# Mutating an antibody Fv against a bacterial monooxygenase

The target was a bacterial monooxygenase, possibly a single domain of it. Its binding site spanned two helical stretches, their neighboring loops and the end of a strand.

Target sequence: MTEGPTLLIFDFPARPPGGPEQVAALRALAKDIAAEPGLLWKIWTESAEEKRAGGVYLFRSRAAAEAYHARHAARLAKAGITEIEATYRDVNETLSRVTRAPLG

Starting antibody Fv: VH: QVQLVQSGAEVKKPGASVKVSCKAFGYTFTDYFIHWVRQAPGQGLEWVGWIRPEDGETRYAQKFQGRVTMTRDTSISTAYMELSRLRSDDTAVYYCARGPLYIQLFAFDYWGQGTMVTVSS VL: DIQMTQSPSSVSASVGDRVTIACQASQSIENYLNWYQQRPGKAPQLLIYKASNLQSGVPSRFSGSGSGTDFTLTINSLQPEDFATYYCQQDYDLPFTFGGGTKLEIK

Co-folded model of the target and the binder:
Amino acid sequence: MTEGPTLLIFDFPARPPGGPEQVAALRALAKDIAAEPGLLWKIWTESAEEKRAGGVYLFRSRAAAEAYHARHAARLAKAGITEIEATYRDVNETLSRVTRAPLG
Amino acid sequence: QVQLVQSGAEVKKPGASVKVSCKAFGYTFTDYFIHWVRQAPGQGLEWVGWIRPEDGETRYAQKFQGRVTMTRDTSISTAYMELSRLRSDDTAVYYCARGPLYIQLFAFDYWGQGTMVTVSS
Amino acid sequence: DIQMTQSPSSVSASVGDRVTIACQASQSIENYLNWYQQRPGKAPQLLIYKASNLQSGVPSRFSGSGSGTDFTLTINSLQPEDFATYYCQQDYDLPFTFGGGTKLEIK
């Protein structure tokens, strides 16, 4: 029911990293996110033109996605980022596997 | 080559205000936070707040709320910190430092040389 | 506010020694801990971010470890330029706070 794989689409105002040191710091963050409970994968998204950053995440469950959302939004708020768009979607597993989605 | 150059030392009386400047070189000013950190003589480091130069958004440590104002002028890549109603315990070296803007890391990778502010009667 | 406690407050060591410096947070800060070096009369310099990541240009004799509340900075084979004061800093929650510092002196 609500315990199946959950897609979280996260989008907020930000600019892509500007230099090599920022990219290196983001790699460290990416390793931390890779260890997030219940995360199967993340596609990092960005738009320099729109000054937006975010990600598309596949979580094992809705509960895991919600826990991450709360923690990550709290962290973004410390950077003054409060206009966060978050969209949840259930996954149609049968159809997604036909198109080779990496559902685990 | 990244560099932050601060304004010179200031001597002030209690009750006055001070405004310290921090000019950025060698990087895109609007791509990083500017943090302000102070260090009283012989003491450790204390975070004052940050400014996001692109839009001027700020966050201040509670103890400075109401007395500190951080601003910037992006046309000259310069950040400012103004501290009002000065007390003798505001005597410190005030540093600006940059930190990553793209998001969840608030480490300070390049620092200005520091500005000594002395508050004495 | 999250209090950061460093120990020892000072340590004497010789060139070539291995030194460890501890930092303890008053609550879990996960891995949101950074380390700085401050030479006398100079601004601090970032050494380690996110507990264990070496900043670009920092010699590999520096390493960081820990998570939660207990963190360690290790300096292997001390060099003359390593005699300085070291600060930990949490960036988990506002206000960002620093430890009291550890002064590393030549023996």

One side of the site ran from target Phe12 to Asp32, and the other from Arg71 to Ile81. Antibody residues are marked HC (heavy chain) or LC (light chain) and numbered sequentially along each chain; unmarked residues belong to the target.

Each trial mutated the parent, meaning the best design so far. All structures and binding effects were computed predictions, plausible perhaps, but never measured.

## Trial 1: HC Arg52Thr, HC Gln104Glu, LC Asn53Ser, LC Asp91Gly

These four mutations put the variant far behind the starting design in the prediction. In the parent, HC Arg52 hydrogen-bonded to the backbone of Ala79 and Gly80, HC Gln104 lay against Leu29, His72 and Arg75, and LC Asp91 formed a salt bridge with Arg75. The variant could not be placed reliably, so the loss of polar anchors was only a possible cause.

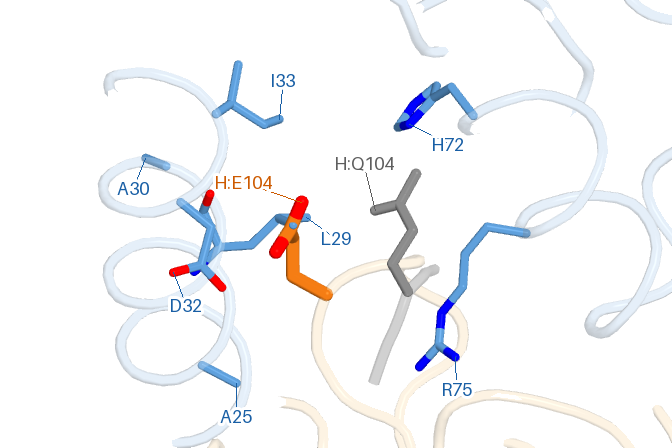
HC Gln104Glu overlaid on the parent's pose, with the old side chain gray, the new one orange, and target residues including Leu29, His72 and Arg75 blue. In every panel, a dashed line is a polar contact in that particular model; a bond that most other predictions lack is treated as absent in the text.

## Trial 2: HC Glu57Leu

HC Glu57Leu raised predicted affinity and was carried forward. The glutamate, in CDR-H2, had made no lasting contact, whereas leucine packed against Gly80. Glycine leaves its backbone accessible, and covering it with a nonpolar side chain probably outweighed the lost contact between HC Leu105 and Ala25.

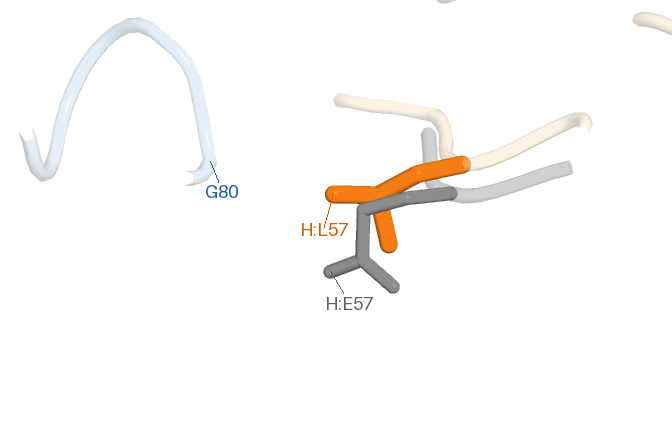
HC Glu57Leu beside target Gly80.

## Trial 3: HC Gln104Phe

With HC Gln104Phe, predicted affinity was much lower. This CDR-H3 glutamine had rested against Arg75 and Leu76, its backbone hydrogen-bonding to Arg75. No dependable pose emerged, but a rigid aromatic ring may have been too bulky for the space beside that helix.

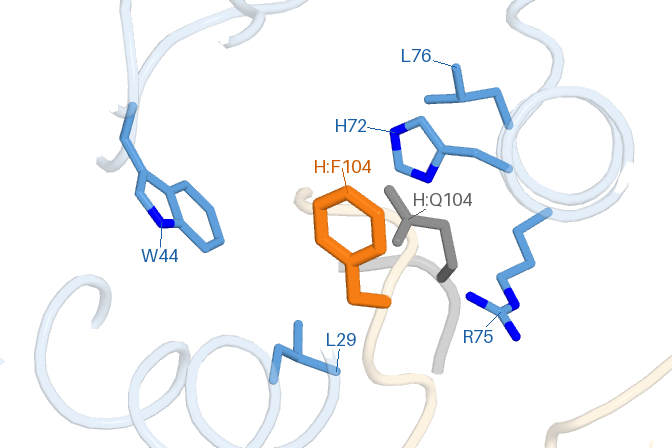
HC Gln104Phe among target Leu29, His72, Arg75 and Leu76.

## Trial 4: HC Trp50Asn, HC Tyr102Leu, LC Tyr49Leu, LC Lys50Ser

This set came out far behind in the prediction. HC Trp50 had bonded to the Lys78 backbone and covered Ala79, HC Tyr102 had touched Ala14 and Leu26, and LC Lys50 had paired with Asp32. LC Tyr49 had only grazed Ala28. Removing rings and a charge together probably stripped too much interface, though the variant's placement was uncertain.

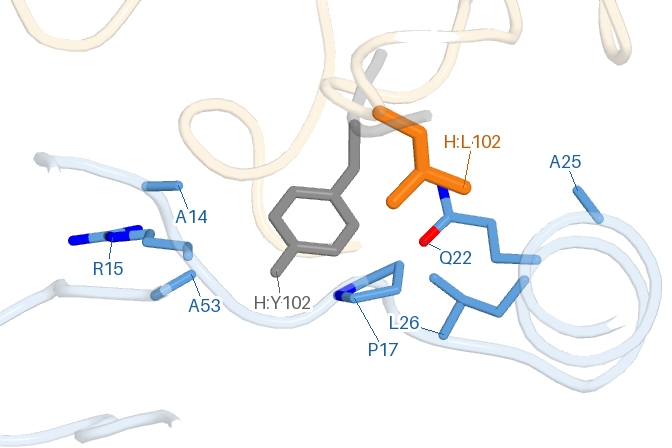
HC Tyr102Leu near target Ala14, Arg15 and Leu26.

## Trial 5: HC Arg98Asn, LC Asp93Glu

Together, HC Arg98Asn and LC Asp93Glu lowered predicted affinity. The asparagine lost the arginine's salt bridge to Glu21, and the longer glutamate only brushed Lys78, where aspartate had packed. Either loss could have mattered, and new light-chain packing against Ala28 and Asp32 did not compensate.

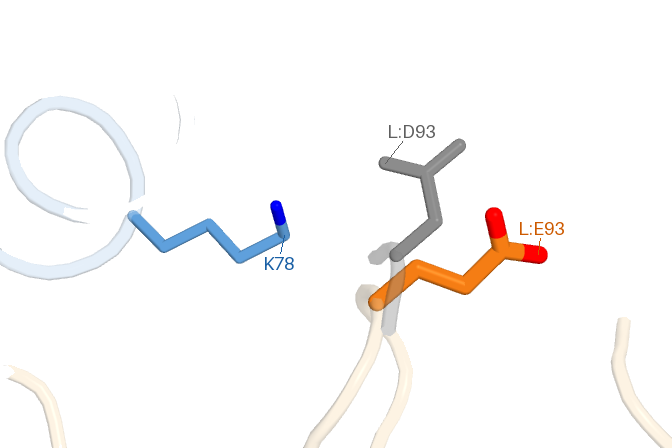
LC Asp93Glu beside target Lys78.

## Trial 6: HC Trp50Gln, LC Glu30Gln

The prediction placed HC Trp50Gln with LC Glu30Gln far behind the parent. The mutations removed the ring covering Ala79 and the charge paired with Arg71. Glutamine can hydrogen-bond but offers neither a broad face nor a charge, a plausible explanation that could not be checked without a trustworthy pose.

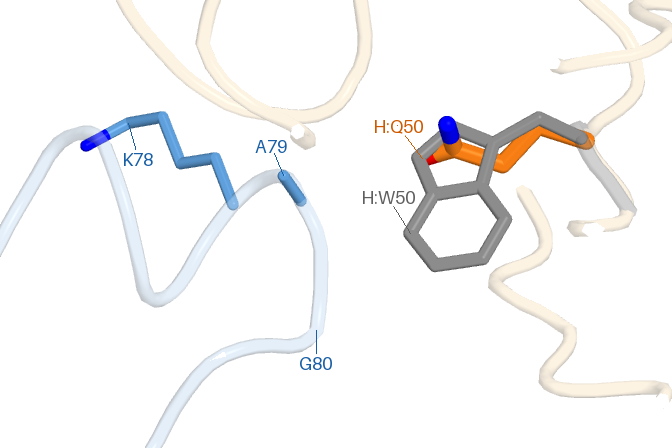
HC Trp50Gln overlaid on the parent's pose, with target Lys78, Ala79 and Gly80.

## Trial 7: LC Asp91Leu

LC Asp91Leu gave lower predicted affinity. This CDR-L3 position kept its backbone hydrogen bond to Arg75 but lost the salt bridge. CDR-H3 contacts also shifted, with HC Ile103 replacing HC Gln104 against Arg75. Since leucine is branched like aspartate but uncharged, the result suggested that the charge mattered.

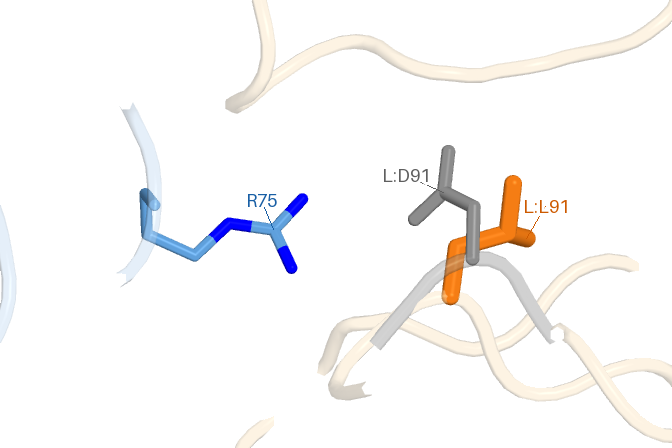
LC Asp91Leu beside target Arg75.

## Trial 8: HC Arg59Met, HC Pro100Phe, HC Ile103Gly, HC Asp109Ile

This combination came out ahead in the prediction, and all four mutations entered the parent. Where proline had made no steady contact, HC Phe100 packed against Glu21, Gln22 and Ala25, and HC Ile109 also met Glu21. HC Gly103 gave up packing on Ala25 and Leu26, while HC Met59 stayed peripheral.

Nearby, HC Leu101 reached Pro17 and HC Tyr110 hydrogen-bonded to Glu21. Better coverage around Glu21 may have driven the gain, but no mutation could be credited alone.

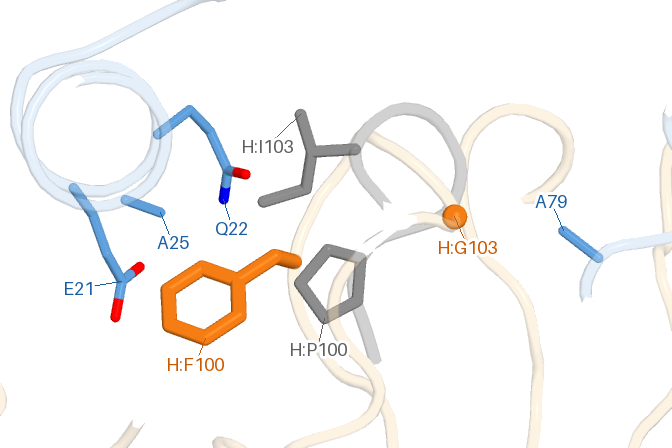
HC Ile103Gly and HC Pro100Phe near target Glu21, Gln22, Ala25 and Ala79, with the old binder overlaid on the new pose.

## Trial 9: HC Arg52His

Predicted affinity fell sharply with HC Arg52His. Arginine had hydrogen-bonded to the backbone of Ala79 and Gly80, at a helix end where exposed carbonyls suit a positive donor. Histidine, shorter and mostly neutral, probably could not substitute, although the model found no convincing pose to show this.

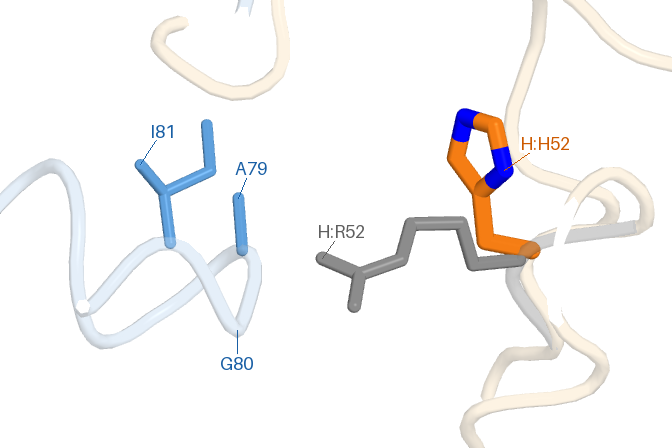
HC Arg52His overlaid on the parent's pose, with target Ala79, Gly80 and Ile81.

## Trial 10: HC Glu54Tyr, HC Phe100Ile, HC Leu101Gly, LC Tyr92Lys

These mutations left the variant behind in the prediction. HC Leu101 had packed against Arg15, Pro17 and Gln22, but glycine there merely skimmed Ala25, as did HC Ile100. HC Tyr54 gained packing on Arg15, and the backbone bond from LC position 92 moved from Arg75 to Lys78. Thinner CDR-H3 packing was a likely cost.

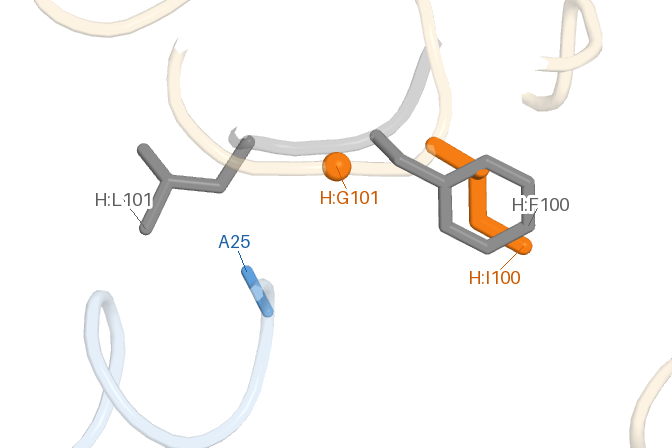
HC Leu101Gly and HC Phe100Ile near target Ala25, with the old binder overlaid on the new pose.

## Trial 11: HC Leu57Glu, HC Phe100Pro, LC Asp91Gly, LC Tyr92Trp

Predicted affinity was far lower with this set. The heavy-chain mutations restored starting residues, removing side chains that had covered Gly80 and the Glu21 region. LC Asp91Gly deleted the charge facing Arg75, echoing trial 7. With the complex poorly defined, the tryptophan's role remained unknown.

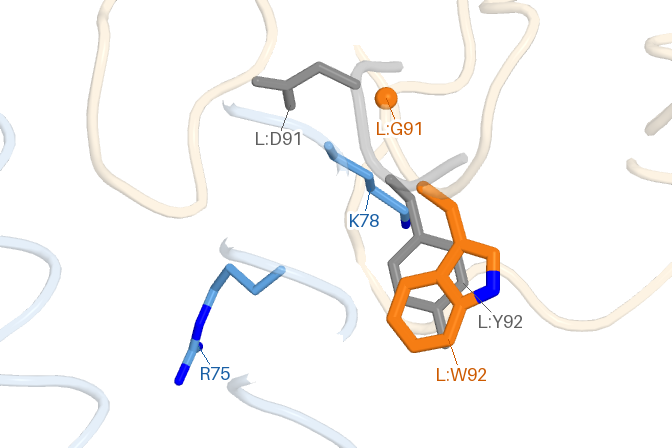
LC Tyr92Trp and LC Asp91Gly near target Arg75 and Lys78.

## Trial 12: HC Gln104Glu

HC Gln104Glu came out about level in the prediction, and the parent kept glutamine. The similarly shaped glutamate preserved the contacts with Leu29, Arg75 and Leu76 and added a hydrogen bond to His72, while HC Leu57 lost its packing on Gly80. Alongside trial 3, this suggested that shape mattered more than charge here, and that trial 1 had probably suffered from its other mutations.

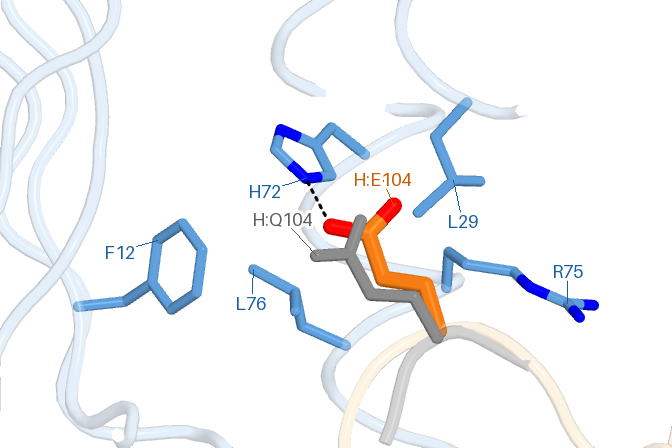
HC Gln104Glu among target Phe12, Leu29, His72, Arg75 and Leu76.

## Trial 13: HC Tyr102Val, LC Leu94Asp

Combining HC Tyr102Val with LC Leu94Asp greatly lowered predicted affinity. The tyrosine had lain against Ala14 and Arg15, and the leucine against Lys78. Valine may have lacked reach, and aspartate, despite its complementary charge, may have been a poor partner for lysine's hydrocarbon stem. No reliable structure was available to separate these ideas.

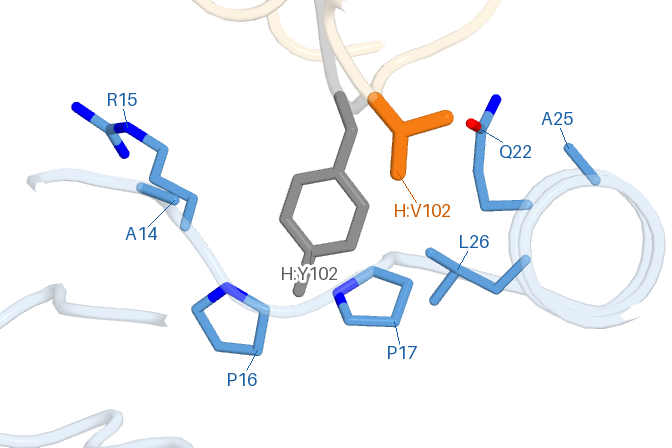
HC Tyr102Val near target Ala14, Arg15 and Pro16.

## Trial 14: HC Leu101Tyr, LC Tyr49Leu, LC Asp93Glu, LC Leu94Lys

This group finished far behind in the prediction. LC Glu93 lost the aspartate's salt bridge to Lys78, and LC Lys94 no longer touched that residue, perhaps through charge repulsion. HC Tyr101 traded contacts with Pro17 and Gln22 for hydrogen bonds to the Ala14 and Arg15 backbone, while LC Leu49 still met Ala25. Releasing Lys78 plausibly contributed to the drop.

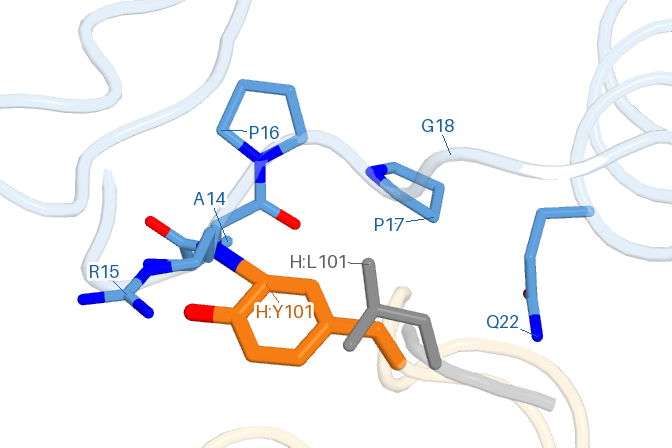
HC Leu101Tyr near target Ala14, Arg15, Pro17 and Gln22.

## Trial 15: HC Thr28Leu, HC Phe106Arg

HC Thr28Leu with HC Phe106Arg had much lower predicted affinity. The threonine had made no stable contact, but the phenylalanine had nestled against Arg75, Lys78 and Ala79. Although the variant's pose was unresolved, putting a positive charge between basic residues seemed the likelier problem.

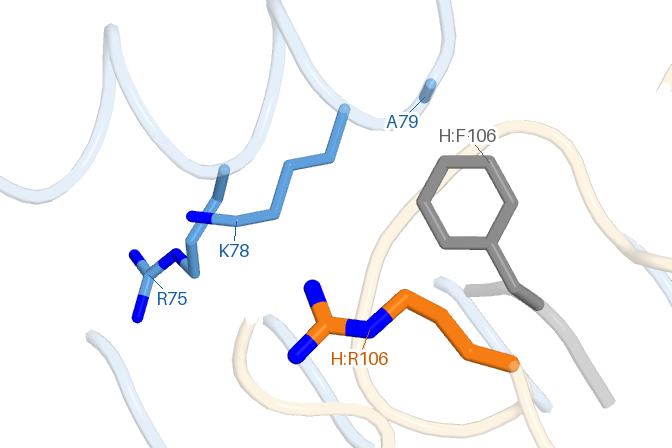
HC Phe106Arg among target Arg75, Lys78 and Ala79.

## Trial 16: HC Phe100Ile, HC Ile109Asp

HC Phe100Ile with HC Ile109Asp came out far ahead in the prediction, and both were kept. The backbone of HC Ile100 hydrogen-bonded to Gln22, as did HC Tyr32, while HC Leu101 lost its own bond there. HC Leu101 also shifted from Pro17 to Leu26, and HC Gln104 from Leu76 to Phe12.

The restored HC Asp109 sat near the like-charged Glu21, so its contact did not explain the gain. CDR-H3 may have settled better as a whole. HC Ile100 had also appeared in trial 10, where HC Leu101 was absent, so its value may have depended on its neighbors.

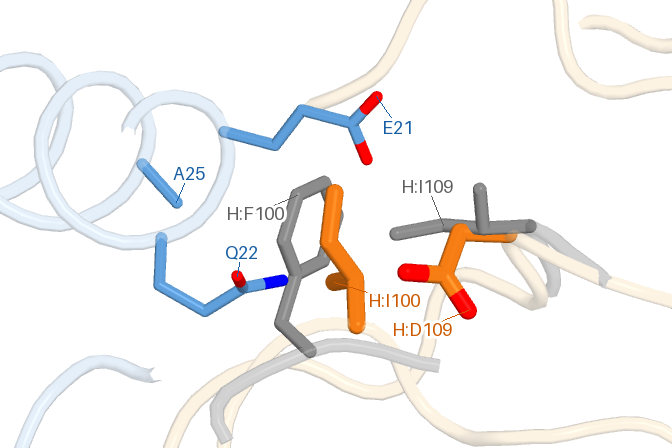
HC Phe100Ile and HC Ile109Asp near target Glu21, Gln22 and Ala25.

## Trial 17: HC Asp31Gln, HC Glu54Gln, LC Glu30Gln, LC Gln55His

With these mutations, predicted affinity dropped steeply. HC Asp31 and HC Glu54 had both formed salt bridges with Arg15. Afterwards, HC Gln54 still packed and hydrogen-bonded there, but HC Gln31 scarcely reached it. Both light-chain positions were marginal before and after, pointing to lost charge pairing at Arg15 as the probable cause.

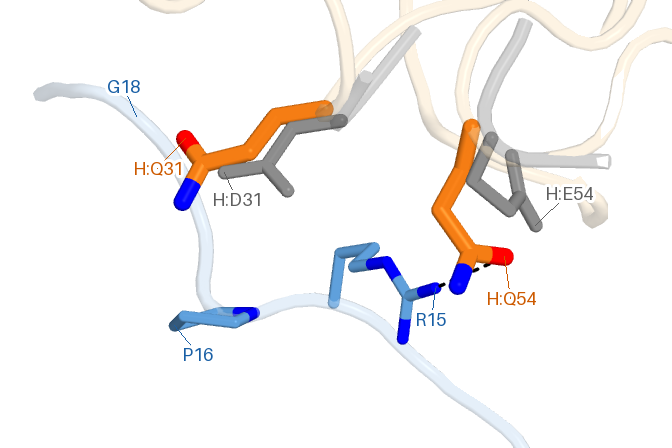
HC Asp31Gln and HC Glu54Gln near target Arg15, Pro16 and Gly18.

## The resulting design and the target's preferences

The best design came from trial 16 and stood far ahead of the start in the prediction. It carried HC Glu57Leu, HC Arg59Met, HC Pro100Ile and HC Ile103Gly.

Final sequence: VH: QVQLVQSGAEVKKPGASVKVSCKAFGYTFTDYFIHWVRQAPGQGLEWVGWIRPEDGLTMYAQKFQGRVTMTRDTSISTAYMELSRLRSDDTAVYYCARGILYGQLFAFDYWGQGTMVTVSS VL: DIQMTQSPSSVSASVGDRVTIACQASQSIENYLNWYQQRPGKAPQLLIYKASNLQSGVPSRFSGSGSGTDFTLTINSLQPEDFATYYCQQDYDLPFTFGGGTKLEIK

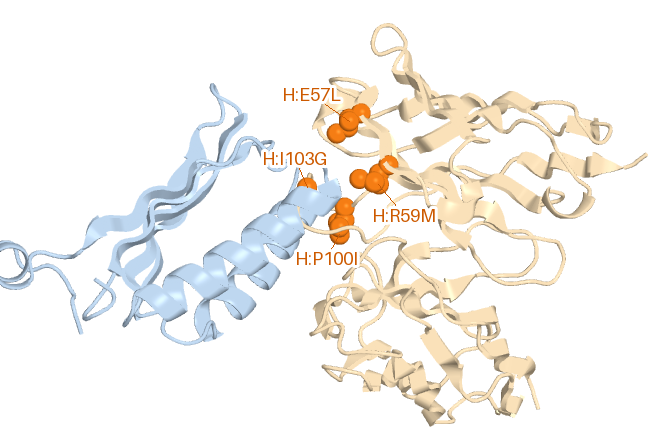
The final complex, with the target pale blue, the binder pale orange and side chains differing from the start as orange spheres.

The predictions favored acidic partners for the target's basic residues: LC Asp91 for Arg75, LC Asp93 for Lys78, and HC Asp31 and HC Glu54 for Arg15. Around Lys78 to Gly80, they favored a long hydrogen-bond donor at HC Arg52, aromatic faces at HC Trp50 and HC Phe106, and nonpolar packing from HC Leu57 and LC Leu94. Across the site, they preferred HC Ile100, HC Leu101 and HC Tyr102 along the stretch from Ala14 to Leu26, with a slender glutamine or glutamate at HC position 104.

Single mutations supported the preferences at HC positions 52, 57 and 104 and LC position 91; the rest were inferred from combinations. Overall, the predictions argued against neutralizing the acids facing Arg15 and Arg75, shortening HC Arg52, shrinking the aromatic anchors, placing a bulky ring at HC position 104, or replacing the nonpolar residues against Lys78 with charged ones.